# Refining a minibinder against MksE

The target is MksE, a condensin complex protein from Bacteroidales, represented by this sequence: MKYVQQVFDRLSRGGFISSDSIDESTRNIFVDIEDHQDDYSEYFEQIGFILEEGTGFFYFSRRESKTALVDKLKRFGHWIDILDFLKAWEPALGPGFTFIHADLMIKIDSDIELREKAKSLYENKVKNDEICDRLMEELSRQGFIEQLDDVAQRYQVTAAYRYLEDMVELIAFNEEDEKSE

The starting design is a 94-residue helical minibinder: MSKEELVEKYASKLREFARLFEGGKKDEAEDKGKDILEEMVREIKDPNLLAEVIIDALHEVGLRLPTLPEFYGVLYKYFPDVLRQIISYGDAQQ

Predicted structure:
């Protein structure tokens, strides 16, 4: 286990380690977890964290206090709203997709329906540019997107985005989306 | 029935829900979740006690991903009033 501290530092705060991260050190950490998964799992279980694996990403889970459980239930509603906004903006959004902040801003400014969805994401009376900044910041903090270029504010969607899609699909029933099964 | 007995009863049923879902029986798990919540609503008339028993039973079982979102989905789709009561109860604890 080469990266026990780095894995803990990234995952203990609710983040992800994605196989397709733009950061080479993150990709190296991902490979080491895969190669030594039983060792990492045994170690972290001793300190109260369960190492979970999704398709192309790792994260922690743990037993939470009652207060933290209620906060998590509130966050599920927030993630439903975020994914509803993202799919309304770009139905093809998924791992590997790239975009720039300015294009999202233009779309929100020009599409009334999308703008109304954006305004519901954050309850404070925030301007459209602040909504976008908060959304990019939140998605980046969770590890669902990574910034490719700070000057252009270009982002790429990570494998961990599948976690958000999978979670919201489990929560929100959508009869129109069942046709391909 | 005491609060502790209610929590134990419904924690046991939630473990059965988790077993069904984690065993790949998604449709059976969804039906089980609906049955659990229907029974709870029938048995527990006080909204604060209902919310408290649900929170305590979920905490006792310790549902993880993806099982917790699946149960949340049953609340969200079929029992939105109960979901609101749970959130309101949690806010009142602050």
């Amino acid at each position: 286990m080469k990266y026990v501290q780095q894995v803990f530092d990234r995952l203990s705060r609710g983040g992800f380690i994605s196989s397709d991260s733009i950061d080479e050190s993150t990709r190296n950490i991902f490979v080491d977890i895969e190669d030594h998964q039983d060792d990492y799992s045994e170690y972290f279980e001793q300190i109260g964290f369960i190492l979970e694996e999704g398709t192309g990403f790792f994260y922690f889970s743990r037993r939470e206090s009652k207060t933290a459980l209620v906060d998590k239930l509130k966050r599920f509603g927030h993630w439903i709203d975020i994914l509803d906004f993202l799919k309304a903006w770009e139905p093809a959004l998924g791992p590997g997709f790239t975009f720039i902040h300015a294009d999202l801003m233009i779309k929100i400014d020009s599409d009334i329906e999308l703008r109304e969805k954006a305004k519901s994401l954050y309850e404070n009376k925030v301007k459209n540019d602040e909504i976008c900044d908060r959304l990019m910041e939140e998605l980046s903090r969770q590890g669902f997107i990574e910034q490719l270029d700070d000057v252009a504010q270009r982002y790429q969607v990570t494998a961990a985005y599948r976690y958000l899609e999978d979670m919201v699909e489990l929560i929100a029933f959508n009869e129109e989306d069942e046709k391909s099964e | 029935m005491s609060k502790e007995e209610l929590v134990e009863k419904y924690a046991s049923k939630l473990r059965e829900f988790a077993r069904l879902f984690e065993g790949g029986k998604k449709d059976e798990a969804e039906d089980k979740g609906k049955d659990i919540l229907e029974e709870m609503v029938r048995e527990i008339k006080d909204p604060n006690l209902l919310a408290e028993v649900i929170i305590d039973a979920l905490h006792e079982v310790g549902l993880r991903l993806p099982t917790l979102p699946e149960f949340y989905g049953v609340l969200y789709k079929y029992f939105p009033d109960v979901l609101r009561q749970i959130i309101s109860y949690g806010d009142a604890q602050q």

The binder rests on MksE mainly through its third, fourth and fifth helices. Helix 4 supplies Leu65, Leu68, Pro69, Tyr72 and Tyr76, which cover a hydrophobic surface that includes target Leu73, Phe76, Tyr163 and Ile171. Around it, binder Asp56, Arg64 and Asp91 form salt bridges with target Lys66, Glu52 and Lys74, respectively.

All structures here are model-generated, and all binding effects are predicted from them, not measured. Each round makes substitutions in the reference, the best binder so far.

Round 1. The substitutions are p.Leu65Tyr + p.Ile86Tyr. Binder Leu65 lies against target Tyr59 and Tyr163, while Ile86 grazes target Val70 and Leu73. Applied to this binder, the pair is predicted to be highly detrimental to binding and is dropped. Both tyrosines meet the same partners, but binder Leu68 and Pro69 lose target Phe76 and Leu170, respectively. Added bulk at either site may unseat helix 4.

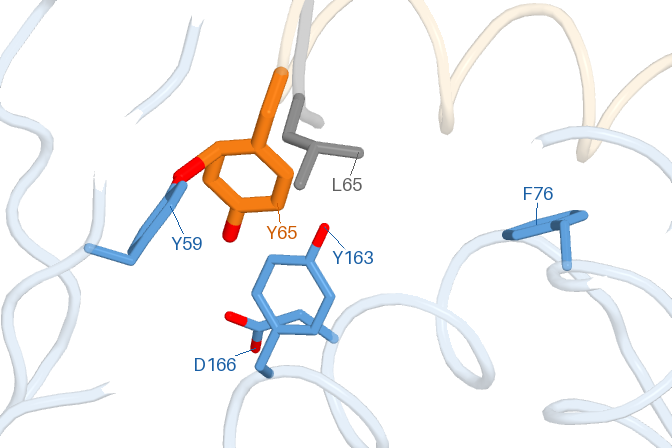
Binder p.Leu65Tyr, with the old side chain gray and the new one orange, beside target Tyr59, Phe76 and Tyr163 in blue. Throughout, dashed lines are the polar contacts of just the one model drawn; the text counts only contacts that most of the models share.

Round 2. In p.Gly73Ser, the outgoing glycine just reaches target Leu170 and Ile171. Swapped into the reference, serine sharply impairs modelled binding, so glycine stays. The new side chain presses on target Ile171 while binder Pro69 loses target Leu170, suggesting that this pose leaves little room here.

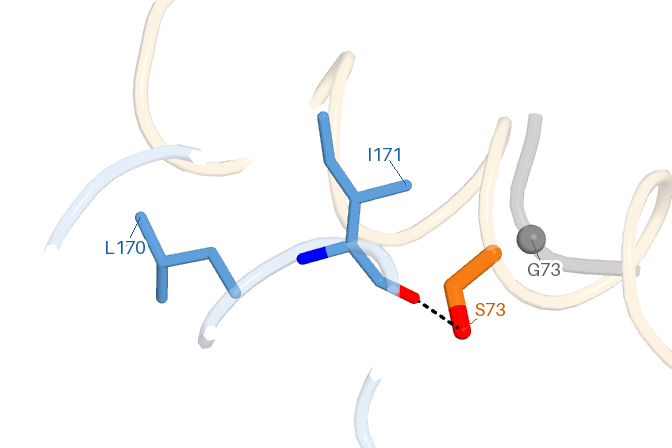
Binder p.Gly73Ser with target Leu170 and Ile171.

Round 3. Next comes p.Glu60Phe + p.Leu68Pro. Binder Glu60 hydrogen-bonds through its backbone to target Arg63, and Leu68 contacts target Leu69 and Phe76. The pair is flagged as probably far looser than the reference in the prediction, and is discarded. The model cannot place this variant reliably. Proline may distort helix 4, but its effect cannot be separated from the phenylalanine's.

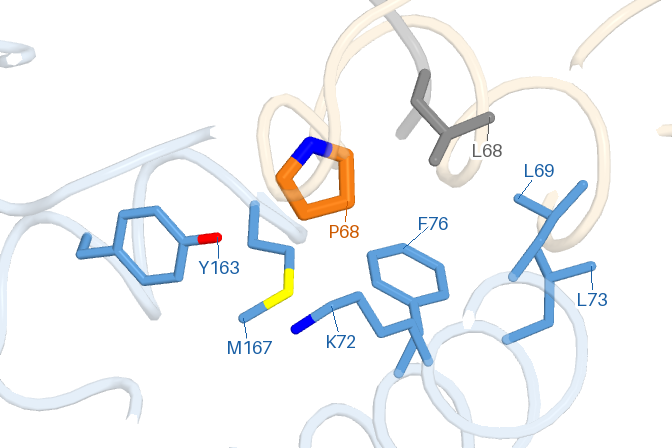
Binder p.Leu68Pro with target Leu69, Leu73 and Phe76.

Round 4. The substitution p.Gly62Asp replaces a loop glycine that skims target Arg63. By the model's reckoning, the variant is a stronger binder, and it becomes the reference. Asp62 lies against that arginine and forms a salt bridge with it, which plausibly outweighs the bridge lost between binder Arg64 and target Glu52.

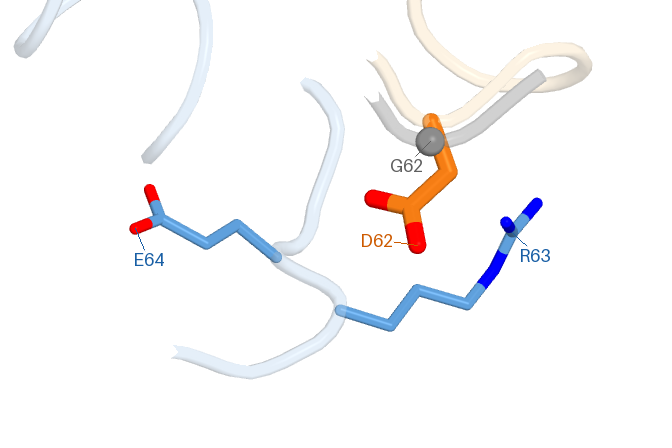
Binder p.Gly62Asp with target Arg63 and Glu64.

Round 5. In helix 2, p.Glu38Asn alters a residue with no lasting target contact. It is predicted to be neutral for binding, and the reference stands. Asparagine finds no steady partner either, as expected away from the interface.

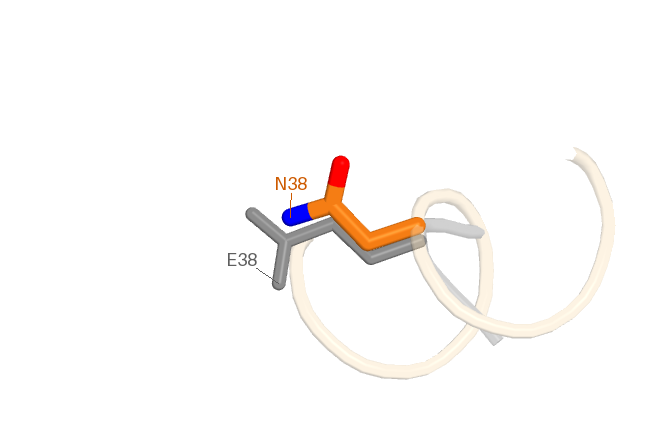
Binder p.Glu38Asn, with no target residue near enough to draw.

Round 6. The substitutions are p.Arg64Gln + p.Asp91Ile. Binder Arg64 now leans on target Arg62, and Asp91 pairs with target Lys74. Swapped into the reference, they greatly impair computed binding and are dropped. Gln64 only grazes target Ser61, and Ile91 scarcely reaches target Val70 and Lys74. The lost salt bridge and lost arginine packing may both contribute.

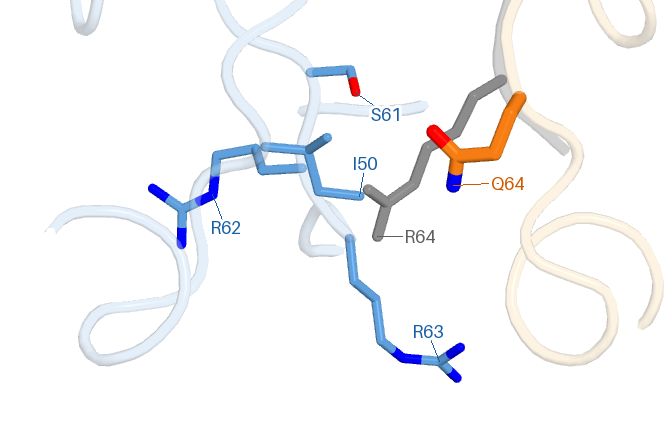
Binder p.Arg64Gln with target Ile50, Ser61, Arg62 and Arg63.

Round 7. Next is p.Glu70Phe + p.Tyr76Gln. Binder Glu70 brushes target Leu170, while Tyr76 rests on target Ile80 and Ile171. The model flags the pair as probably tighter than the reference, and both are carried forward. Gln76 makes little contact, but Phe70 meets target Phe173, as do binder Glu30 and Val74. This new cluster may more than repay the lost tyrosine packing, though neither substitution is tested alone.

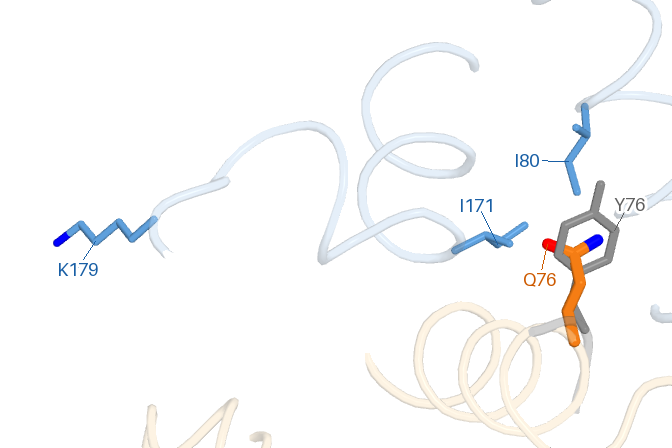
Binder p.Tyr76Gln with target Ile80, Ile171 and Lys179.

Round 8. In p.Gln76Tyr + p.Leu83Val, the glutamine lightly touches target Ile80 and Ile171, and the leucine has no consistent target partner. By the model's reckoning, the variant is a weaker binder, so the reference stands. Tyr76 regains target Ile80, Val83 finds no steady contact, and binder Glu30 and Val74 leave target Phe173. Disturbing that cluster could be the cost, as could poorer packing within the binder around the smaller valine.

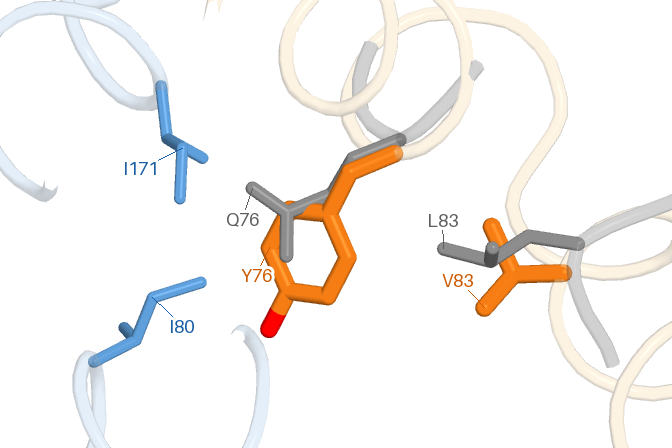
Binder p.Gln76Tyr + p.Leu83Val with target Ile80 and Ile171.

Round 9. The substitution p.Gly73Ala adds a methyl group where glycine skims target Ile171 and Phe173. Applied to this binder, it is predicted to be highly detrimental and is dropped. Alanine contacts target Ile171, but binder Pro69 loses target Leu170, and binder Phe70 and Val74 lose target Phe173. As with serine, a small side chain seems to wedge the surfaces apart in this pose.

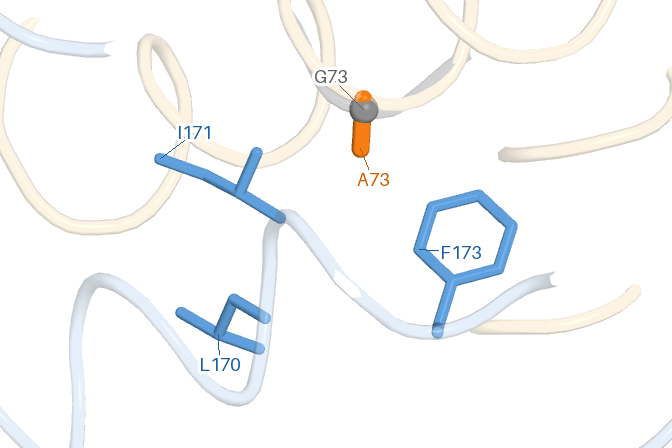
Binder p.Gly73Ala with target Leu170, Ile171 and Phe173.

Round 10. The substitutions are p.Pro69Asn + p.Gln76Tyr. Binder Pro69 sits among target Phe76, Met167, Leu170 and Ile171, while Gln76 grazes target Ile80 and Ile171. Swapped in, the pair boosts predicted binding and gives a new reference. The pose shifts: Asn69 hydrogen-bonds to target Tyr163, and binder Lys26 gains a salt bridge with target Glu169. Binder Tyr76 settles against the target helix, hydrogen-bonding to its backbone at Leu73 and Gly77. These polar links probably help. Since Tyr76 also appears in the weaker prediction of round 8, its value may depend on the accompanying substitution.

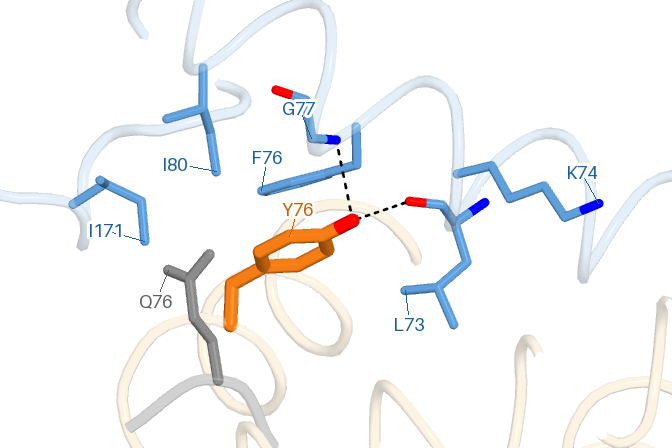
Binder p.Gln76Tyr with target Leu73, Phe76, Gly77 and Ile80.

Round 11. Next comes p.Leu65Val + p.Leu83Trp. Binder Leu65 contacts target Tyr59, Ser61, Lys72 and Tyr163, and Leu83 now reaches target Leu73. The prediction flags the pair as probably indistinguishable from the reference, which stays. Valine keeps most of leucine's partners. Trp83 hydrogen-bonds to the backbone of target Leu73, but binder Tyr76 loses both its hydrogen bonds, so gains and losses may cancel.

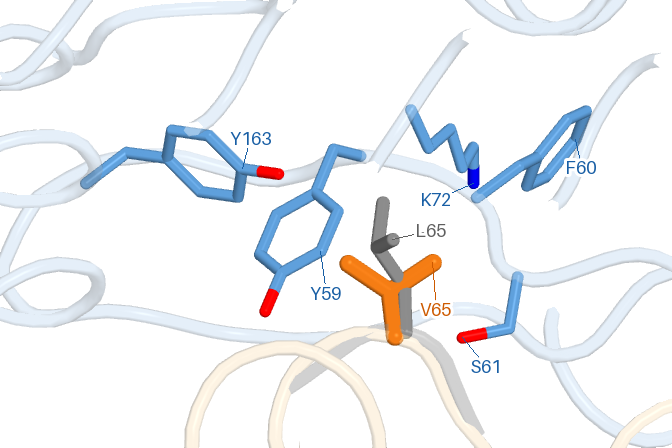
Binder p.Leu65Val with target Tyr59, Ser61, Lys72 and Tyr163.

Round 12. In p.Asp62Gly + p.Gly73Ser, the aspartate pairs with target Arg63, and binder Gly73 brushes target Phe76, Leu170 and Ile171. By the model's reckoning, the variant is about as good a binder as the reference, and it is not adopted. The salt bridge disappears, while Ser73 fits against target Phe76 and Leu170. The shifted pose may accommodate serine and rely less on that bridge, or the two effects may offset each other.

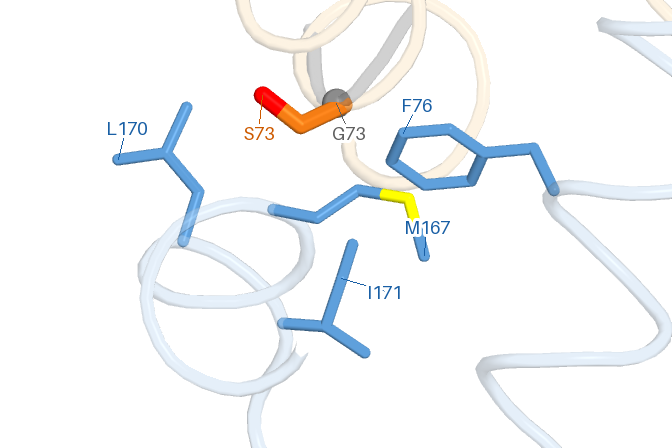
Binder p.Gly73Ser with target Phe76, Met167, Leu170 and Ile171.

Round 13. The substitutions are p.Phe70Val + p.Ile87Trp. Binder Phe70 now covers target Glu169 and Leu170, and Ile87 meets target Lys74. Together they are predicted to be highly detrimental to binding and are discarded. Val70 keeps only target Leu170, Trp87 finds no new partner, and binder Leu68 and Tyr72 lose contacts with target Leu69. Reduced coverage at 70 or crowding at 87 could be responsible.

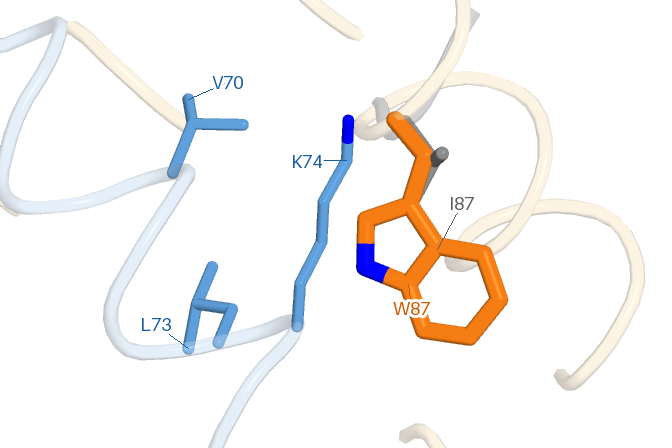
Binder p.Ile87Trp with target Val70, Leu73 and Lys74.

Round 14. The substitution p.Leu65Phe replaces the leucine lying against target Tyr59, Ser61, Lys72 and Tyr163. Swapped into the reference, it does not appreciably alter modelled binding, so leucine stays. Phenylalanine trades the two tyrosines for target Phe60, Arg62 and Glu64 and keeps the backbone hydrogen bond to target Ser61, apparently an even exchange.

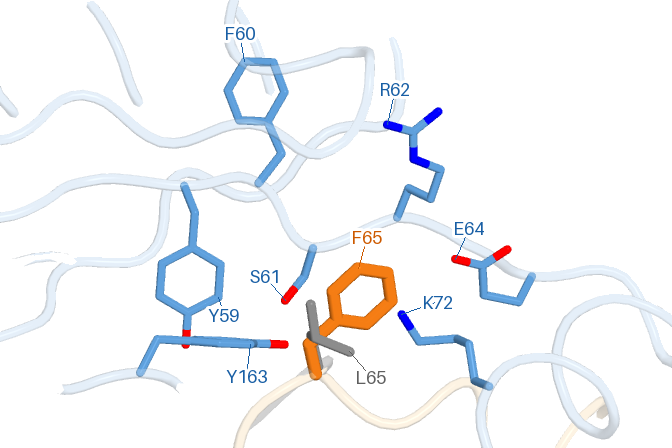
Binder p.Leu65Phe with target Tyr59, Phe60, Ser61, Arg62 and Tyr163.

Round 15. Next is p.Asp62Ala + p.Gly90His. Binder Asp62 pairs with target Arg63, and Gly90 skims target Val70. The model flags binding as probably indistinguishable from the reference, which stays. Ala62 touches the arginine without a salt bridge, His90 rests on target Val70, and binder Tyr76 loses its hydrogen bonds. Added packing may balance the lost polar contacts.

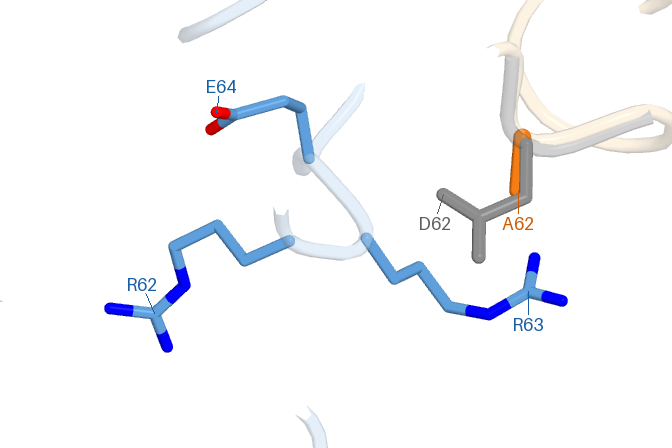
Binder p.Asp62Ala with target Arg62, Arg63 and Glu64.

The best design is the reference from round 10, predicted to bind far better than the start. With position 76 back to tyrosine, it carries p.Gly62Asp + p.Pro69Asn + p.Glu70Phe.

Its sequence is: MSKEELVEKYASKLREFARLFEGGKKDEAEDKGKDILEEMVREIKDPNLLAEVIIDALHEVDLRLPTLNFFYGVLYKYFPDVLRQIISYGDAQQ

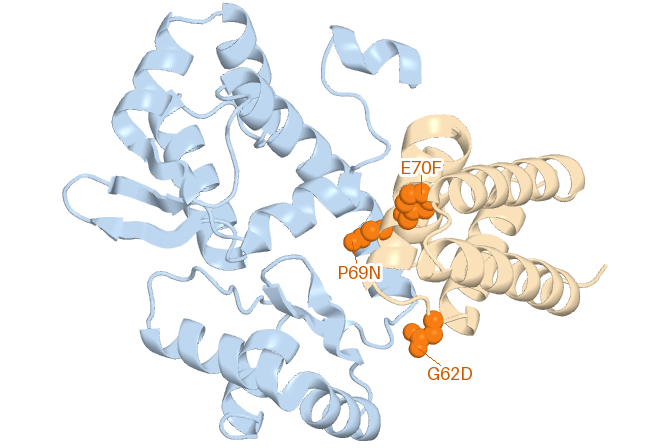
The final complex, with the target pale blue, the binder pale orange and side chains that differ from the start as orange spheres.

Against MksE, the predictions favor an interface centered on binder helix 4, mixing hydrophobic packing with a few hydrogen bonds. That means leucine at 68, phenylalanine at 70, asparagine at 69 facing target Tyr163, and tyrosines at 72 and 76 reaching the target backbone. Much of this evidence comes from paired substitutions. Binder position 65 suits a nonpolar side chain, with some latitude in size in the final pose. At the rim, the favored design matches charges: binder Asp56, Asp62 and Asp91 face basic target residues, and binder Lys26 and Arg64 face glutamates, although Asp62 appears replaceable in some later combinations.

The predictions also favor keeping glycine at binder position 73, where serine is tolerated only in the shifted pose, alongside p.Asp62Gly. Changes to avoid, each seen only in a poorly faring pair, include proline at 68, valine at 70, tyrosine at 65, large aromatics at 86 or 87, and removal of the charges at 64 and 91.